# Mutating a nanobody against the urease accessory protein UreE

The nanobody covers a patch of UreE, from Alphaproteobacteria, made of a helical stretch, neighbouring strands and adjoining loops. The surface mixes hydrophobic and charged side chains.

Target sequence: MLMIARILGASDDPDLHARLHAHEHADTREWVTLSRADLARRRMRVASDRGTEIAIALPRDTPLFDGAVLHLDAARAIVVRMEAEEWLRLRPRDTDAALRIGYHAGNLHWRARFEGDDLLVALERPRATYLDRLAAFLADGDIRLIGTGGDDETKTPARAGGRA

Starting nanobody: EVQLVESGGGLVQAGESLRLSCAASGSISSFNSIGWYRQPPGKQREGVAAIIGDLVTGYAESVKGRFAISKANAKNTVYLQMNSLRPEDTAVYYCKVTYGFREYWGQGTQVTVSS

Computed backbone of the complex, before any changes:
Amino acid sequence: MLMIARILGASDDPDLHARLHAHEHADTREWVTLSRADLARRRMRVASDRGTEIAIALPRDTPLFDGAVLHLDAARAIVVRMEAEEWLRLRPRDTDAALRIGYHAGNLHWRARFEGDDLLVALERPRATYLDRLAAFLADGDIRLIGTGGDDETKTPARAGGRA
Amino acid sequence: EVQLVESGGGLVQAGESLRLSCAASGSISSFNSIGWYRQPPGKQREGVAAIIGDLVTGYAESVKGRFAISKANAKNTVYLQMNSLRPEDTAVYYCKVTYGFREYWGQGTQVTVSS
């Protein structure tokens, strides 16, 4: 159980950048994914995406925020990530299309998850940005876009990651 | 099964405008993509413009600012507005949609632009 009583800084802080970047490359950066409601809390027990158990007990004047660095040492970095509120749901035609779209999303560093045969991509930038990068897949019939616009299938999927 | 019928082609003089229509047998709001392609005489078929989801994209560089793709969901019809036509725009124009995982093509409509 890792005890967190303060925030070390923001993930975009120049003083932390080199160390956080090193953990990203070494695959030792861990995420604690929190909802918007969770960011208002100061005390909670959560788990990272790697299973590290964390007890947060912050002072009242210390808000949680997207990108908050909770822990940073030689072994790992643990950073808060806000849960995505909107997702793009992509249904591949077959296994070949699934592999190609999964690789494409990974190469573009998209936050993604899987539900059954579908790839869900978090909309962290304007939707058009993602559609433009998917245009060839959609035009060729390799993938199908499920529940575009106001359809319930594009709304918040079941939670993944970061808490106990 | 989706069926597509293009119309609106013909012979025009350079500088004139033409609007192509593509009538679809299915609801165009459910298509993954909608696009116009053209095949100039003796050349490979090339993309002209597309609607991907709700994004208008894919304009060929040679048509940017002159052509506009649009759709009318209530009429199940896709349009290509072609302004300031040039002789090099002479081609057979095809409507293509992708629905589910399959591509569907129209029969094509001839556009001929004389100098």

Every structure and binding effect here is a prediction model's presumably sensible guess, and none has been measured. Numbering runs sequentially along each chain, without an antibody scheme. Each step mutates the template, meaning the best design so far.

## Step 1: S33Q

Q: What does S33Q in CDR1 do?

A: Computed binding drops sharply. Binder S33 rests against target A139, and with glutamine the model finds no reliable pose. The longer side chain probably lacks room.

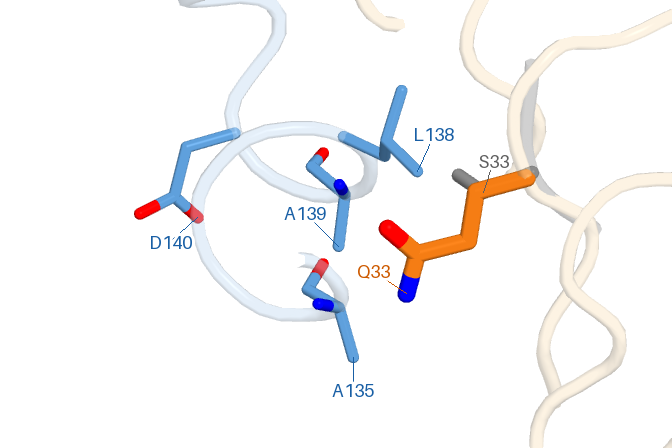
S33Q overlaid on the template's pose near target A135, L138 and A139, with the old side chain gray, the new one orange and target residues blue. Dashes in these pictures mark polar contacts in a single prediction; the description keeps to bonds found in a majority of the models.

## Step 2: N32G

Q: How does N32G, next door, fare?

A: The variant is far less likely to bind, by the model. Binder N32 hydrogen-bonds to the backbone of target I143 and touches target R144. Glycine has no side chain to offer, which may be why placement becomes uncertain.

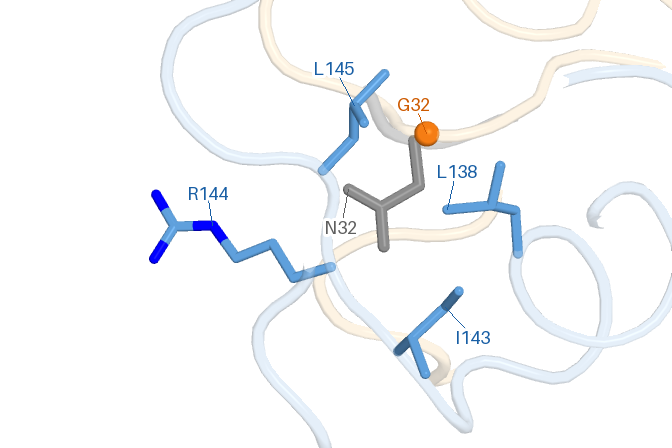
N32G overlaid on the template's pose near target I143 and R144.

## Step 3: F101L

Q: What follows from F101L in CDR3?

A: Computed binding falls steeply. The binder's ring lies against target R91, P92, R93, D142, I143 and R144, whereas the leucine variant has no dependable pose. A smaller, nonplanar side chain probably covers this patch poorly.

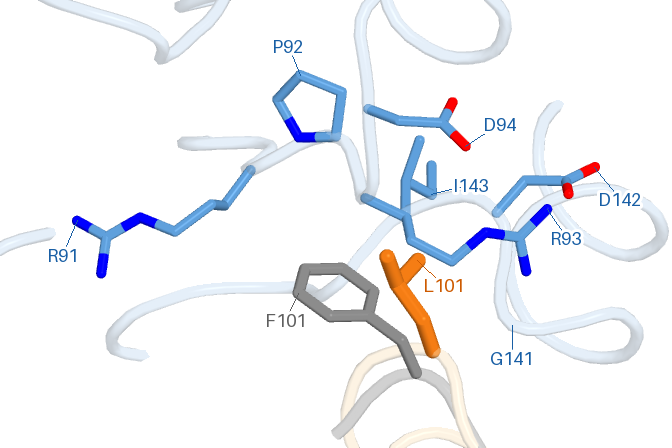
F101L overlaid on the template's pose near target R91, P92, R93 and I143.

## Step 4: N32I

Q: What happens with N32I?

A: The model makes binding much less likely and cannot place the nanobody with confidence. Branched, nonpolar isoleucine presumably cannot replace asparagine's hydrogen bond to the target strand.

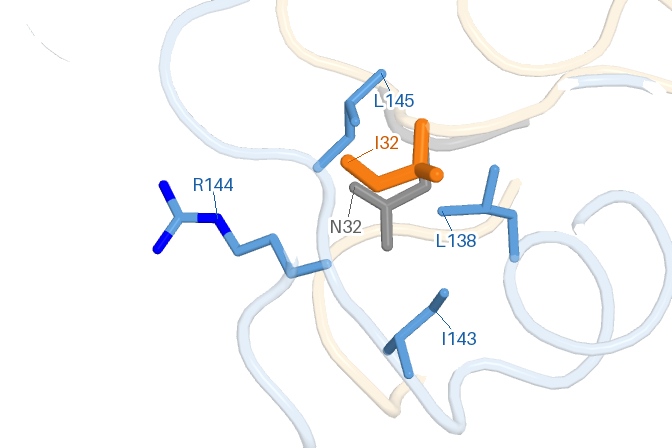
N32I overlaid on the template's pose near target I143, R144 and L145.

## Step 5: N32D

Q: What happens with N32D?

A: Computed binding goes up, and N32D enters the template. Binder D32 hydrogen-bonds to the backbone of target L145 instead of I143, and touches target L138 as well as R144. Aspartate keeps asparagine's size and polarity, and its charge may suit the nearby arginine.

CDR2 also adjusts. Binder V56 gains target A128 and D132, binder L55 trades target D132 for R127, and binder T57 loses its hydrogen bond to target D132.

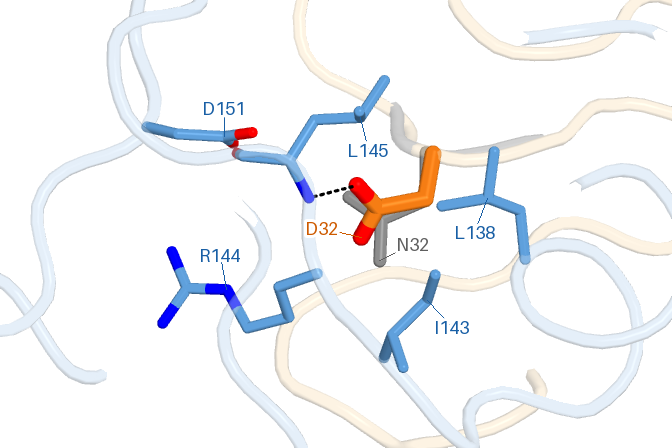
N32D near target L138, R144 and L145, with the old binder overlaid on the new pose.

## Step 6: S29H

Q: How does S29H in CDR1 compare?

A: Computed binding stays about level, so the template keeps serine. The pose shifts, but neither residue has a lasting contact with UreE.

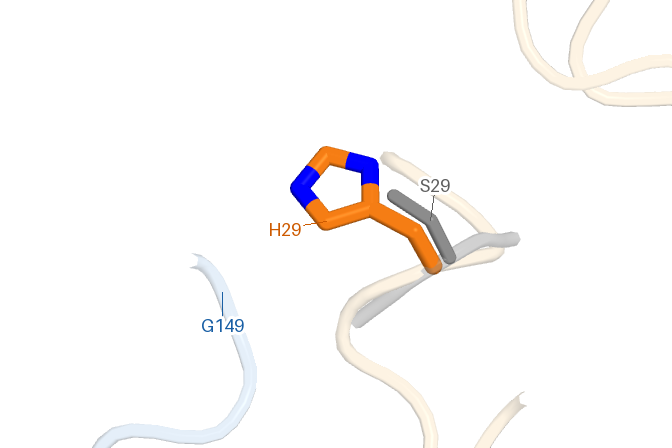
S29H with target G149.

## Step 7: F101L

Q: What does F101L do in the template carrying N32D?

A: Binding again becomes far less likely, by the model. No reliable pose replaces the one with the ring against target R91–R93 and D142–R144, so N32D apparently cannot compensate.

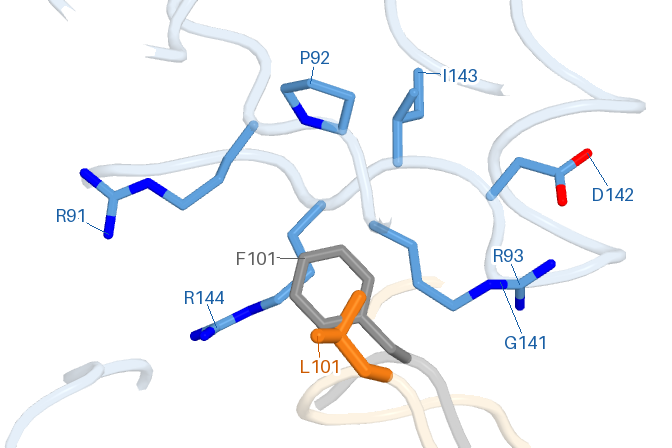
F101L overlaid on the template's pose near target R91–R93 and G141–R144.

## Step 8: Y99H

Q: What is the effect of Y99H in CDR3?

A: There is little change in computed binding, and the template stands. Neither ring engages the target consistently, which probably explains the tolerance.

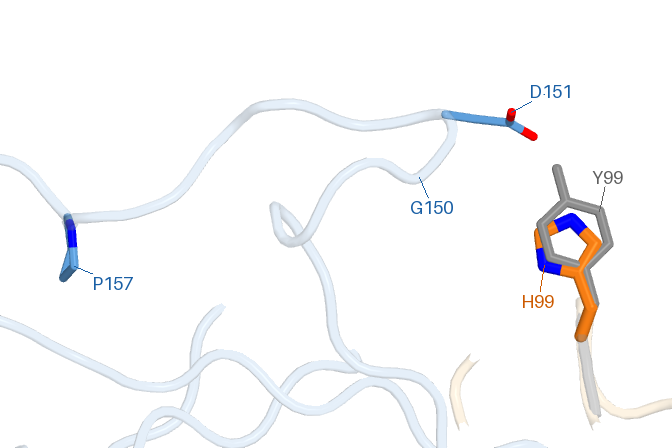
Y99H with target G150, D151 and P157.

## Step 9: K96Q+T98V+Y99N

Q: How does CDR3 respond to K96Q+T98V+Y99N?

A: Computed binding plunges, leaving no trustworthy pose. In the template, K96 hydrogen-bonds to the backbone of target A139, T98 grazes target L138, A139 and G141, and Y99 has no stable contact. Losing lysine's bond is a plausible cause, but the mutations cannot be separated.

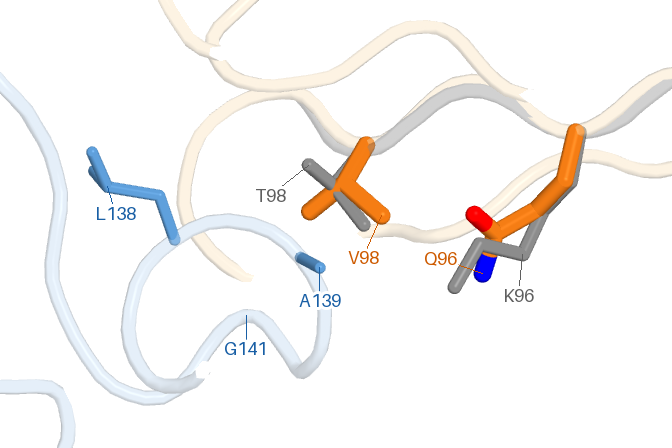
T98V and K96Q overlaid on the template's pose near target L138, A139 and G141.

## Step 10: I52F

Q: What does I52F in CDR2 do?

A: By the model, this nanobody is much less likely to bind. Binder I52 sits against A135 and L138 of the target helix. With phenylalanine the pose is uncertain, suggesting that the ring is too bulky here.

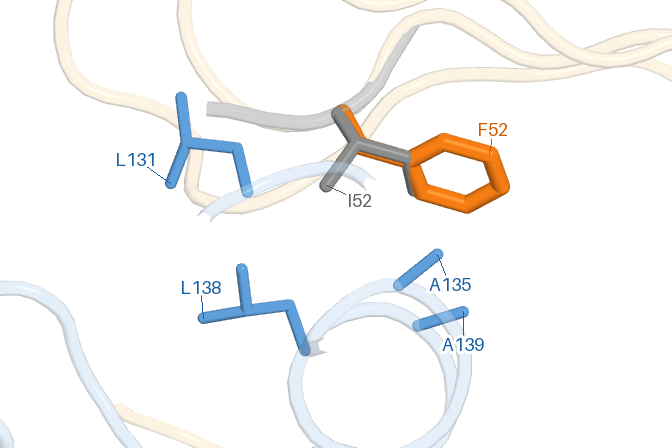
I52F overlaid on the template's pose near target L131, A135 and L138.

## Step 11: D32Y+L55E+F101Y

Q: What comes of D32Y+L55E+F101Y, one mutation per CDR?

A: Computed binding goes far down, and no convincing pose emerges. D32Y puts a large ring where aspartate bonds to target L145, and L55E brings charge to a contact with target R127, A128 and L131. F101Y adds a hydroxyl near target R91–R93. Crowding or lost hydrophobic contact could be responsible, though this step isolates neither.

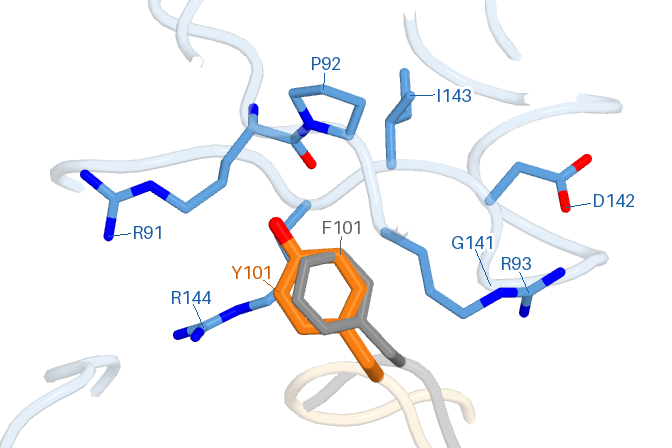
F101Y overlaid on the template's pose near target R91–R93 and G141–R144.

## Step 12: G58K

Q: How does G58K in CDR2 fare?

A: The design is more likely to bind, by the model, and G58K joins the template. Glycine has no steady contact, while lysine lies against target A135 and forms a salt bridge with target D132. Its length and positive charge seem well matched to this acidic spot on the helix. Binder V56 also picks up target L131.

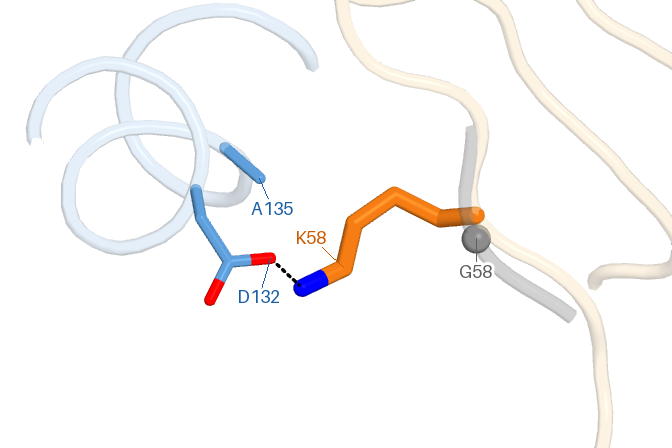
G58K with target D132 and A135.

## Step 13: I52V+V56F+K96R

Q: What is the result of I52V+V56F+K96R?

A: Computed binding falls a long way. The mutated residues' own contacts do not explain it, since all three keep their partners and V52 adds target A139. The pose shifts, however. Binder D32 gains a salt bridge with target R144 but loses target L138 and the L145 backbone bond, and binder S33 leaves target A139. The altered bulk may pull CDR1 out of place.

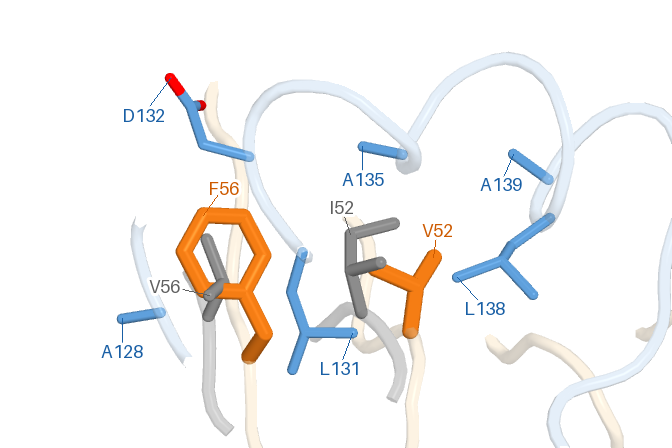
V56F and I52V with target A128, L131, D132, A135 and L138.

## Step 14: S30T+L55N+F101L

Q: How does S30T+L55N+F101L compare?

A: The model rates binding less likely. Binder position 30 loses a faint contact with target T148, N55 gives up leucine's contacts with target R127, A128 and L131, and L101 misses target R91. Binder S33 leaves target A139, and binder T98 moves its backbone bond from target A139 to L138. Reduced packing at 55 and 101 is a plausible cause.

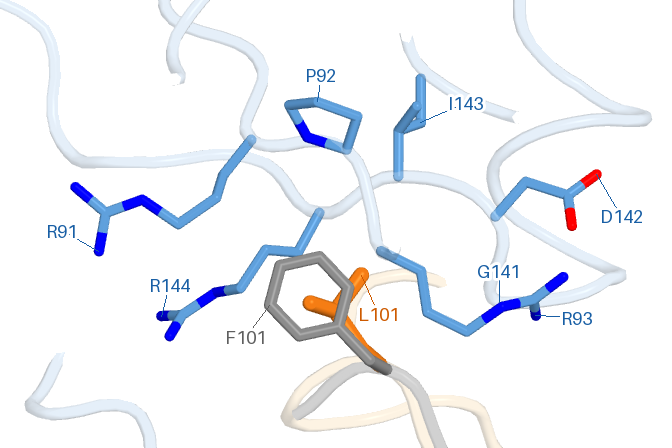
F101L near target R91–R93 and G141–R144, with the old binder overlaid on the new pose.

## Step 15: S33A+G100N+E103Q

Q: What follows from S33A+G100N+E103Q?

A: Computed binding rises, and the template takes all three. Binder A33 stays small and keeps touching target A139. Binder N100 hydrogen-bonds to target R144, which glycine only grazes. Where binder E103 holds a negative charge near target D140, neutral Q103 rests against that residue and bonds to its backbone. Relieved repulsion and added hydrogen bonds may both help, but no single mutation can be credited.

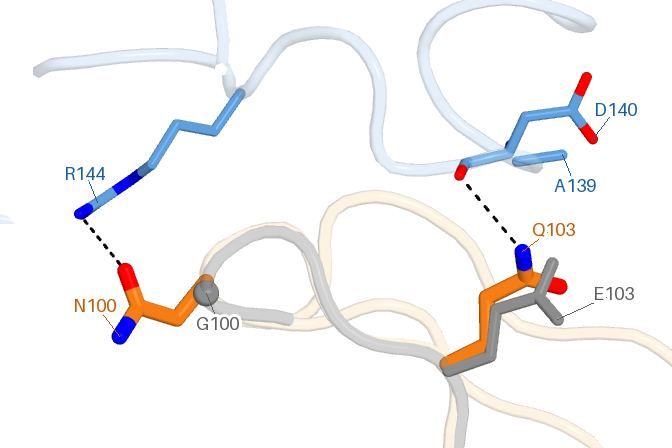
E103Q and G100N with target A139, D140 and R144.

## Step 16: F101Y

Q: What does F101Y do alone?

A: The variant is about as likely to bind, by the model, so phenylalanine stays. Tyrosine keeps most of the ring's packing and hydrogen-bonds to the backbones of target R91 and P92. Binder N100 loses its bond to target R144, perhaps cancelling the gain.

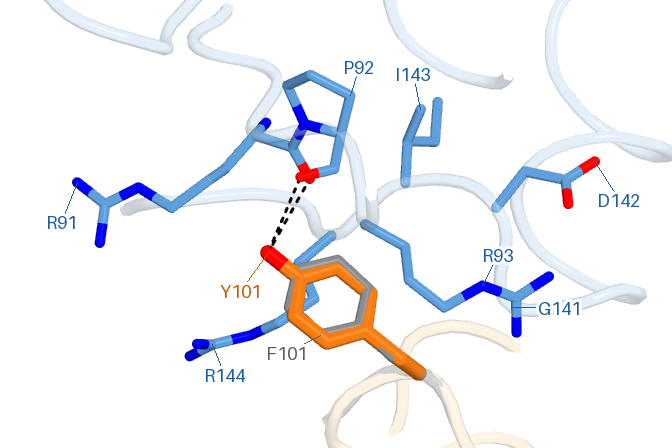
F101Y with target R91–R93 and G141–R144.

## Step 17: S30G+Y99A+F101Y

Q: What about S30G+Y99A+F101Y?

A: Computed binding holds roughly steady, and the template is unchanged. Binder positions 30 and 99 have no lasting contact before or after. Binder Y101 bonds to the backbone of target R91 while N100 again loses its bond to target R144, possibly another even trade.

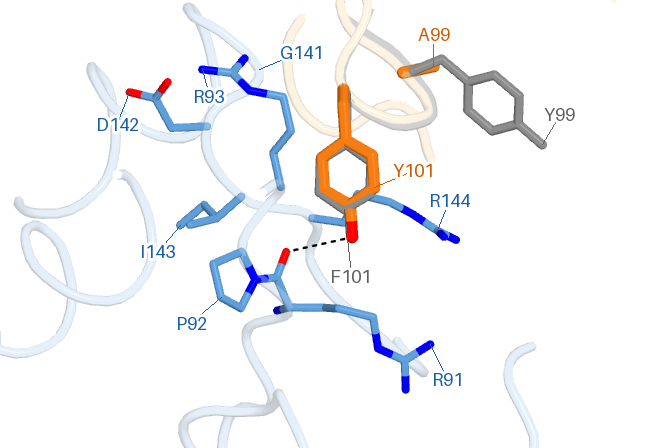
F101Y and Y99A with target R91–R93 and G141–R144.

## Step 18: S29K+G53S+F101L

Q: What is the effect of S29K+G53S+F101L?

A: Computed binding goes down. Binder K29 finds no stable partner, and S53, like glycine, only brushes the target. Binder L101 loses target R91 and P92, while binder D32 loses target L138 and the L145 backbone bond. Leucine is the likeliest cause given steps 3 and 7, although the other mutations may contribute.

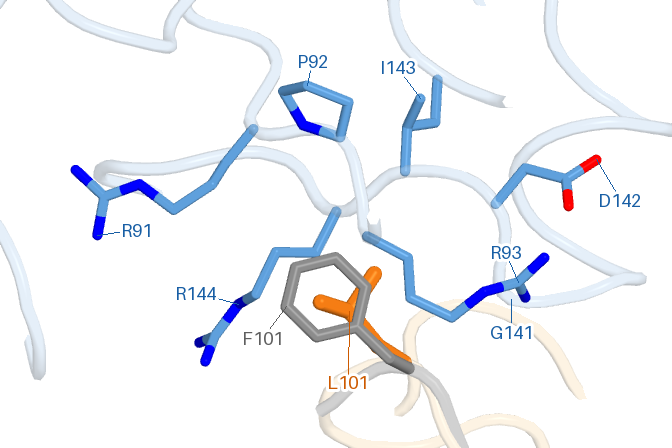
F101L with target R91–R93 and G141–R144.

## The resulting design

The best design carries N32D+S33A+G58K+G100N+E103Q. Its computed binding is far above the starting nanobody's, and the model is moderately confident of its interface.

Final sequence: EVQLVESGGGLVQAGESLRLSCAASGSISSFDAIGWYRQPPGKQREGVAAIIGDLVTKYAESVKGRFAISKANAKNTVYLQMNSLRPEDTAVYYCKVTYNFRQYWGQGTQVTVSS

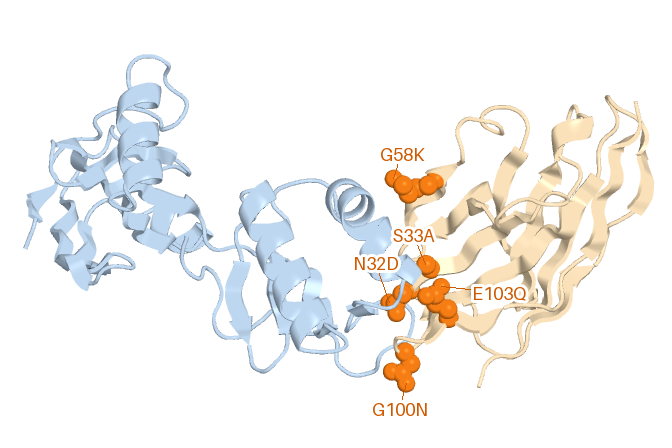
The final complex, with UreE pale blue, the nanobody pale orange and side chains that differ from the start as orange spheres.

## What UreE wants from a binder

The predictions favor an aromatic ring, phenylalanine or tyrosine, at binder position 101, spread over target R91–R93, I143 and R144. At binder position 32 they favor aspartate, bonded to the target strand at L145.

Along the target helix, they favor aliphatic side chains at binder positions 52, 55 and 56, with lysine at 58 pairing with target D132. Around target A139, the preferred design has a small residue at 33 and backbone hydrogen bonds from K96 and T98. Neutral amides at 100 and 103, facing target R144 and D140, are favored as a set with alanine at 33. Binder positions 29, 30 and 99 appear tolerant.

The predictions argue against glycine or isoleucine at binder position 32, glutamine at 33, phenylalanine at 52 and leucine at 101. Polar residues at 55, replacements for K96 and a negative charge at 103 also look unfavorable, though that evidence comes only from combined mutations.